The surface covered by this binder, on hydroxymethylpyrimidine kinase from Rhodocyclales, is formed by helices and an adjoining loop. It is rich in acidic side chains, with a few nonpolar ones among them. The binder is a nanobody, and residues are numbered sequentially along each chain, not by an antibody scheme. Nothing here has been assayed: all structures and effects on binding are a model's predictions.

Target sequence: MSTQPAPHAVLSFAVSDPSGGGGLQGGLLTIAALGAHPLSVLTGISVRDSVRSEGLQATDGDWVADQARALLEDMPVHAFVIGQLASPENVTEVADVLTDYPDLPVVFAPDPGSAGDPLAEEEMLEALCELLVPQSTVLIADGELARRLTSDEEEQQESDITSAEYARRLLEFGAAQVLLTGAREPGPQLVNTLYGSTGVLRTDAWERLPGSFHGAGDTLAAALATFLAQGMELSAAVHAAQSYTWQALAQGWRPGMGPSFPNRFCTWSRP

Starting nanobody: DVQLVESGGGLVQPGGSLRLSCAASESISGIRALAWYRQGPGEQRELVAVILRGGRALYADSVKGRFTISRDNAKNMVYLLMSNLRPEDTAVYYCNRLLGEPWGQGTQVTVSS

At the start, the nanobody's Arg32 forms salt bridges with target Glu122 and Glu126 on a helix, and its Arg53 with target Asp152 in the loop. Its Leu47, Val50, Leu52, Leu58, Leu98 and Leu99 lie along the same helix. Each design is made from the current lead, meaning the best design so far, which is initially this nanobody.

The first design changes Arg32 to Leu in CDR1 and Leu99 to Arg in CDR3, and is predicted to be very harmful. Leucine cannot keep the salt bridges to target Glu122 and Glu126, while arginine puts a charge where Leu99 meets target Glu123 and Ala127. No reliable complex emerges, and either mutation could be responsible.

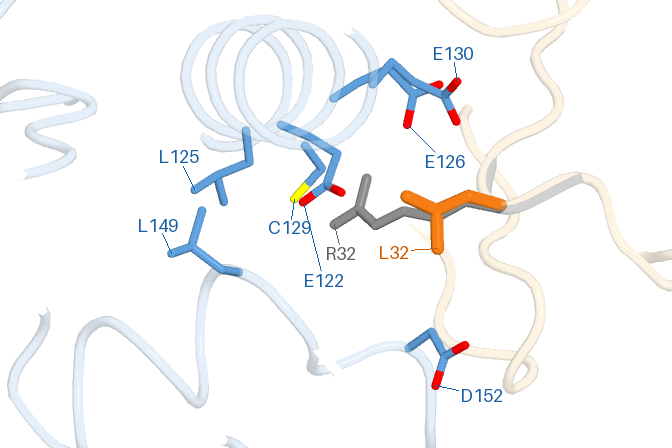
Arg32 to Leu, overlaid on the earlier pose near target Glu122 and Glu126, with the old side chain gray, the new one orange and target residues blue. These views use one predicted model apiece and draw its polar contacts as dashes; a bond that most other predictions lack is treated as absent in the text.

Combining Val50 to Arg in CDR2 with Leu98 to Arg in CDR3 is predicted to be strongly harmful. Val50 rests on target Leu119, and Leu98 against target Glu122, Glu123 and Glu126. With two arginines there, the nanobody cannot be placed confidently. Adding positive charge is apparently not enough, even against an acidic surface.

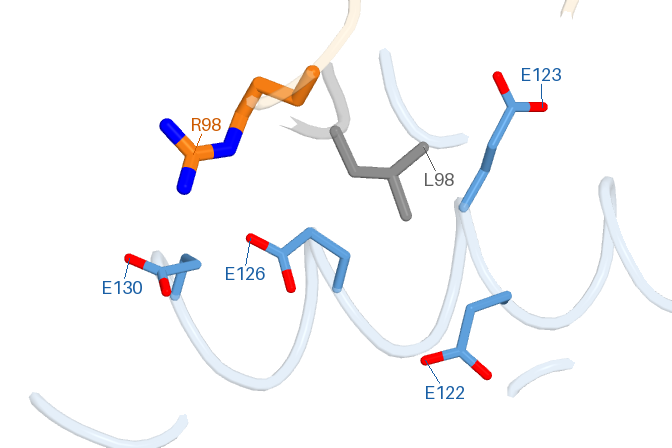
Leu98 to Arg, overlaid on the earlier pose beside target Glu122, Glu123 and Glu126.

Next come Gly55 to Ala in CDR2 and Leu99 to Val, a pair predicted to be very harmful. Gly55 only grazes target Asp152, but glycine allows backbone shapes that alanine disfavors. Valine, shorter than leucine, may fail to reach target Glu123 and Ala127. Both ideas are conjecture, since the new binding geometry is uncertain.

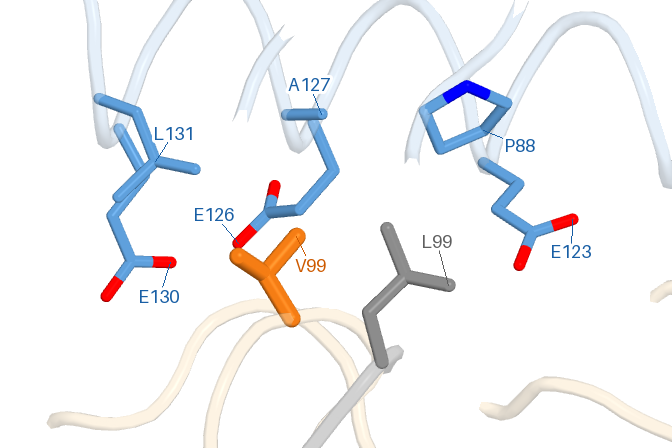
Leu99 to Val, with target Glu123, Glu126 and Ala127.

Within CDR2, Arg56 to Thr together with Tyr59 to Asn is predicted to be highly harmful. Threonine removes a positive charge near target Arg147, which might be expected to help, and Tyr59 has only marginal contact with target Leu119. These contacts do not explain why the model no longer finds a convincing complex.

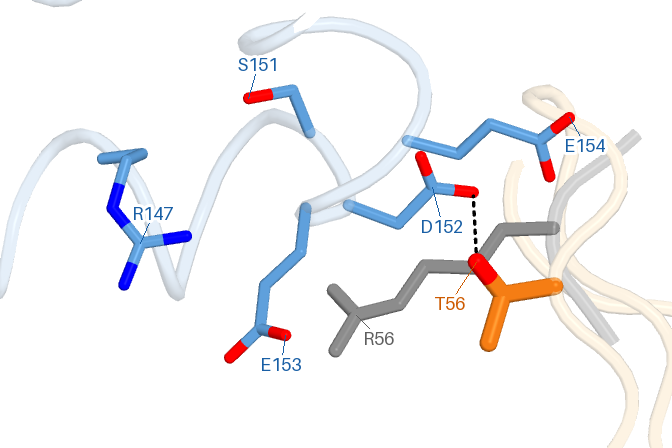
Arg56 to Thr, near target Arg147, Asp152 and Glu153.

Another CDR2 design, Gly54 to Asn with Leu58 to Lys, is predicted to be very harmful. Gly54 skims the target loop around Asp152 to Glu154, and Leu58 lies against target Glu122. Lysine could in principle pair with that glutamate, but no dependable structure supports this, and the two effects cannot be separated.

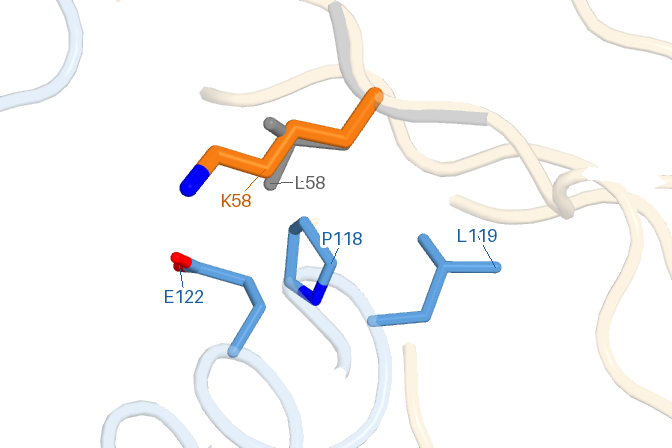
Leu58 to Lys, overlaid on the earlier pose with target Pro118, Leu119 and Glu122.

On its own, Leu98 to Tyr is predicted to be severely harmful. Leucine sits among target Glu122, Glu123 and Glu126, whose side chains offer nonpolar methylene groups as well as charged tips. A larger, rigid ring probably does not fit there, which would explain why the nanobody's placement becomes uncertain.

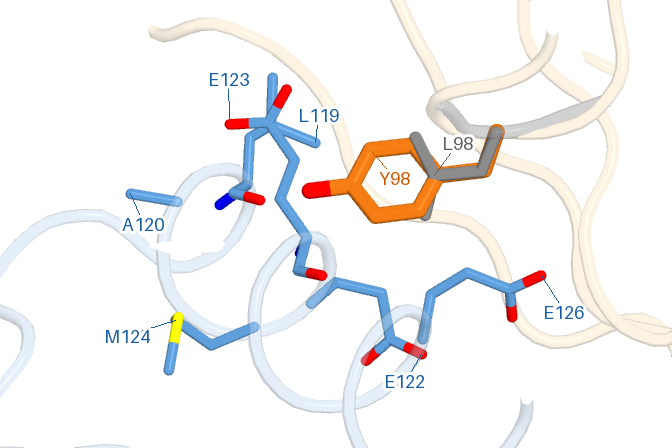
Leu98 to Tyr, among target Glu122, Glu123 and Glu126.

Changing Leu58 to Gly and Leu99 to Phe is predicted to be very harmful. Glycine removes the side chain that meets target Glu122, while phenylalanine adds bulk beside target Glu123 and Ala127. Lost packing, crowding or both may be at work, but there is no trustworthy complex to inspect.

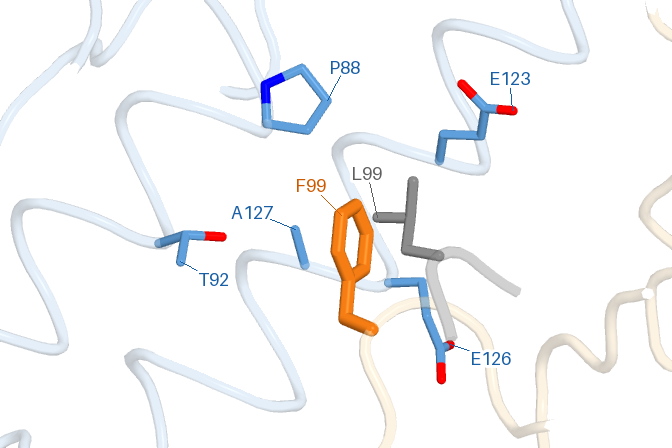
Leu99 to Phe, beside target Glu123, Glu126 and Ala127.

The pair Gly54 to Tyr and Arg56 to Lys is predicted to be helpful, and this design becomes the current lead. Tyr54 lies against target Ser151, Asp152 and Glu155, on a loop that glycine hardly reaches. Whereas Arg56 sits near the like charge of target Arg147, Lys56 contacts target Asp152 and forms a salt bridge with Glu153. Elsewhere, the nanobody's Arg32 gains target Leu125 and Cys129, and its Leu58 gains target Pro118, although its Arg53 loses the bridge to Asp152. A closer fit to the acidic loop is a plausible reason, with the credit belonging to the pair.

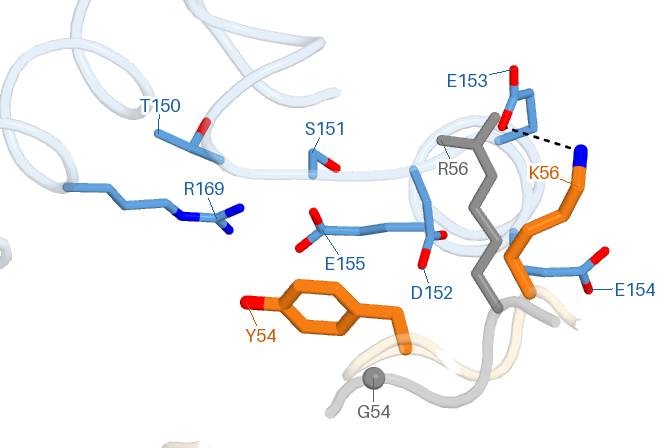
Gly54 to Tyr and Arg56 to Lys, along target Ser151 to Glu155.

On this new background, Tyr54 to Arg with Leu99 to Arg is predicted to be strongly harmful. The design gives up both the ring on the target loop and the leucine on target Glu123 and Ala127, and no clear binding mode remains. The added charges seem a poor substitute for that packing.

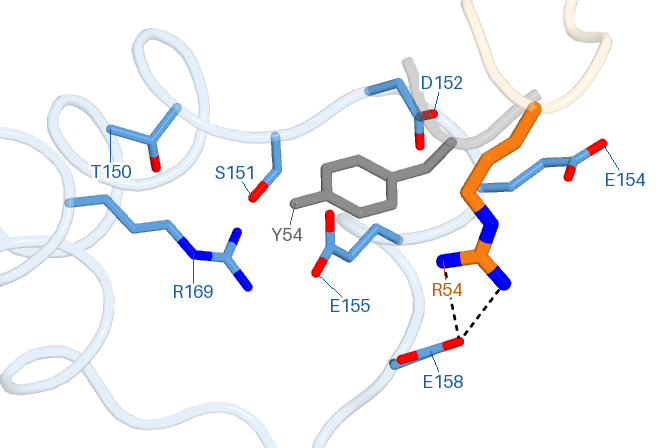
Tyr54 to Arg, with target Ser151, Asp152, Glu155 and Arg169.

In CDR2, Leu52 to Lys plus Tyr59 to Val is predicted to be helpful, and both mutations pass into the current lead. Lys52 keeps leucine's contacts with target Glu122 and Asp152, adding a salt bridge to Glu122 and a hydrogen bond to the backbone of target Ser151. Lysine can do both jobs because a hydrocarbon stem carries its charged tip. The nanobody's Arg32 trades target Glu122 and Leu125 for a bridge to Glu130 and contact with Phe173, and its Leu99 gains target Glu126. Val59, like tyrosine, merely brushes target Leu119. The contacts therefore point toward Lys52, though no design isolates it.

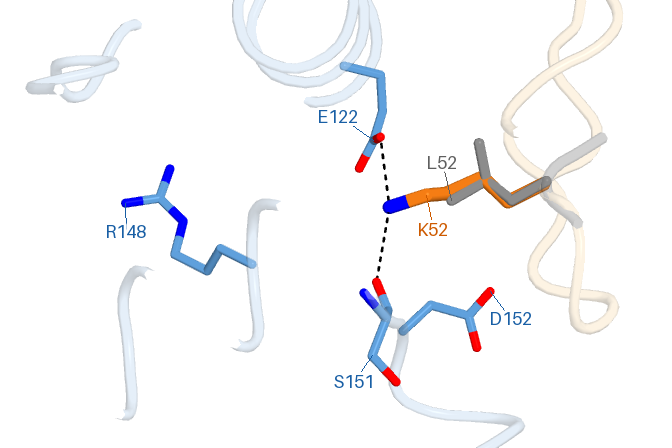
Leu52 to Lys, with target Glu122, Ser151 and Asp152.

A design carrying Val50 to Ile and Tyr54 to Leu is predicted to be very harmful. Ile50 extends beyond target Leu119 to Glu122 and Glu123. Leu54 contacts target Asp152 and makes a backbone hydrogen bond to it, but lacks tyrosine's current contacts with target Ser151, Glu155 and Arg169. Other interactions appear, including a bridge from Lys52 to target Glu126, while the nanobody's Arg32, Lys52 and Leu98 each lose some helix packing. This mixed exchange does not readily explain so large a decline.

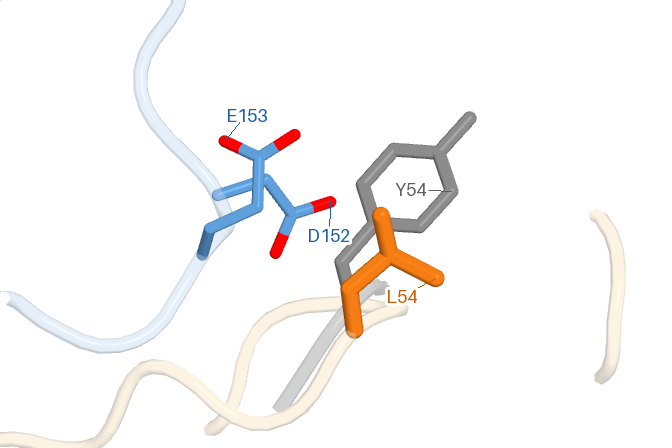
Tyr54 to Leu near target Asp152 and Glu153, with the old binder overlaid on the new pose.

The single mutation Leu58 to Val is predicted to be helpful and joins the current lead. Valine retains target Pro118 and Glu122 and adds Leu119, suggesting that its compact, branched shape suits this largely nonpolar spot. The nanobody's Arg53 regains its bridge to target Asp152, though it also approaches the like charge of target Arg169. Meanwhile, Lys52 loses its packing against target Glu122, and Tyr54 against target Ser151 and Glu155.

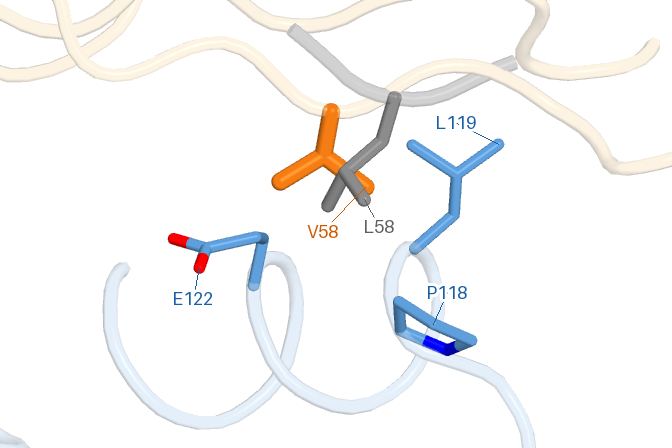
Leu58 to Val, against target Pro118, Leu119 and Glu122.

In CDR3, Leu98 to Asp is predicted to be severely harmful. A short carboxylate replaces the leucine nestled among target Glu122, Glu123 and Glu126, and the modelled complex becomes unreliable. Repulsion is likely, but neutral tyrosine also fares badly here, so the shared problem may be the loss of leucine's shape and nonpolar surface.

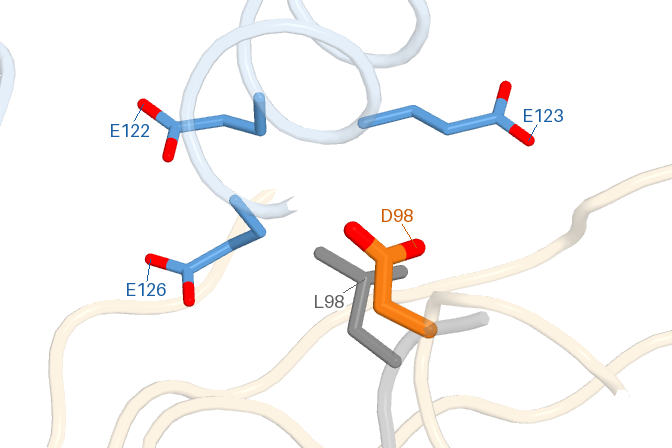
Leu98 to Asp, facing target Glu122, Glu123 and Glu126.

Taken alone, Tyr54 to Lys is predicted to be harmful. In the current lead, Tyr54 rests on target Asp152 and Glu153 and shares a backbone hydrogen bond with Asp152. Lysine keeps the packing and bridges to Glu153, but loses that hydrogen bond and sits near target Arg169. The nanobody's Arg53 escapes Arg169, yet loses a bridge to target Glu172 and contact with Phe173. The new salt bridge apparently does not cover these costs.

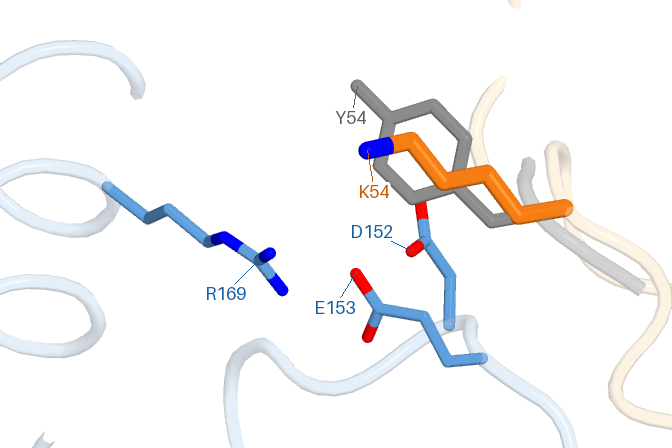
Tyr54 to Lys, with target Asp152, Glu153 and Arg169.

Pairing Arg32 to Ile with Tyr54 to Trp is predicted to be very harmful. Arg32 now bridges to target Glu126 and Glu130 and lies against Cys129 and Phe173, a role that short, neutral isoleucine is unlikely to fill. Tryptophan may also crowd the target loop. With no credible complex, the cause stays unresolved.

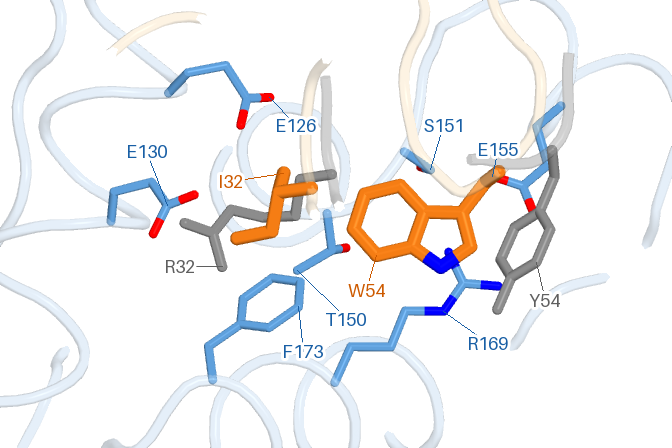
Arg32 to Ile and Tyr54 to Trp, with target Glu126, Glu130, Ser151, Arg169 and Phe173.

The best design overall carries Leu52 to Lys, Gly54 to Tyr, Arg56 to Lys, Leu58 to Val and Tyr59 to Val. It is predicted to be far better than the start, and its interface is modelled with confidence.

Final nanobody: DVQLVESGGGLVQPGGSLRLSCAASESISGIRALAWYRQGPGEQRELVAVIKRYGKAVVADSVKGRFTISRDNAKNMVYLLMSNLRPEDTAVYYCNRLLGEPWGQGTQVTVSS

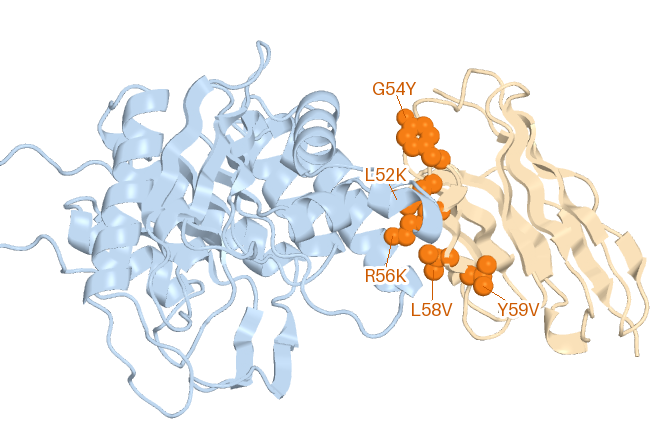
The whole final complex, with the target pale blue, the binder pale orange and side chains that differ from the start as orange spheres.

Along the target helix, the predictions favor a binder with modestly sized aliphatic side chains: framework Leu47, Val50 and Val58 around target Leu119, and Leu98 and Leu99 against target Glu123 and Glu126. They favor positive charge at particular sites, with Arg32 reaching target Glu126 and Glu130, Lys52 and Lys56 reaching target Glu122, and Lys52 and Arg53 reaching target Asp152. At the acidic loop, they favor Tyr54, Gly55 and Lys56, whose backbones hydrogen bond to that of target Asp152.

The clearest things to avoid are tyrosine or aspartate at binder position 98 and lysine at 54. Every design that replaces Arg32, Val50 or Leu99 also fares much worse, though always alongside another mutation. On this acidic surface, the predictions favor basic residues where they reach a carboxylate while preserving the surrounding fit.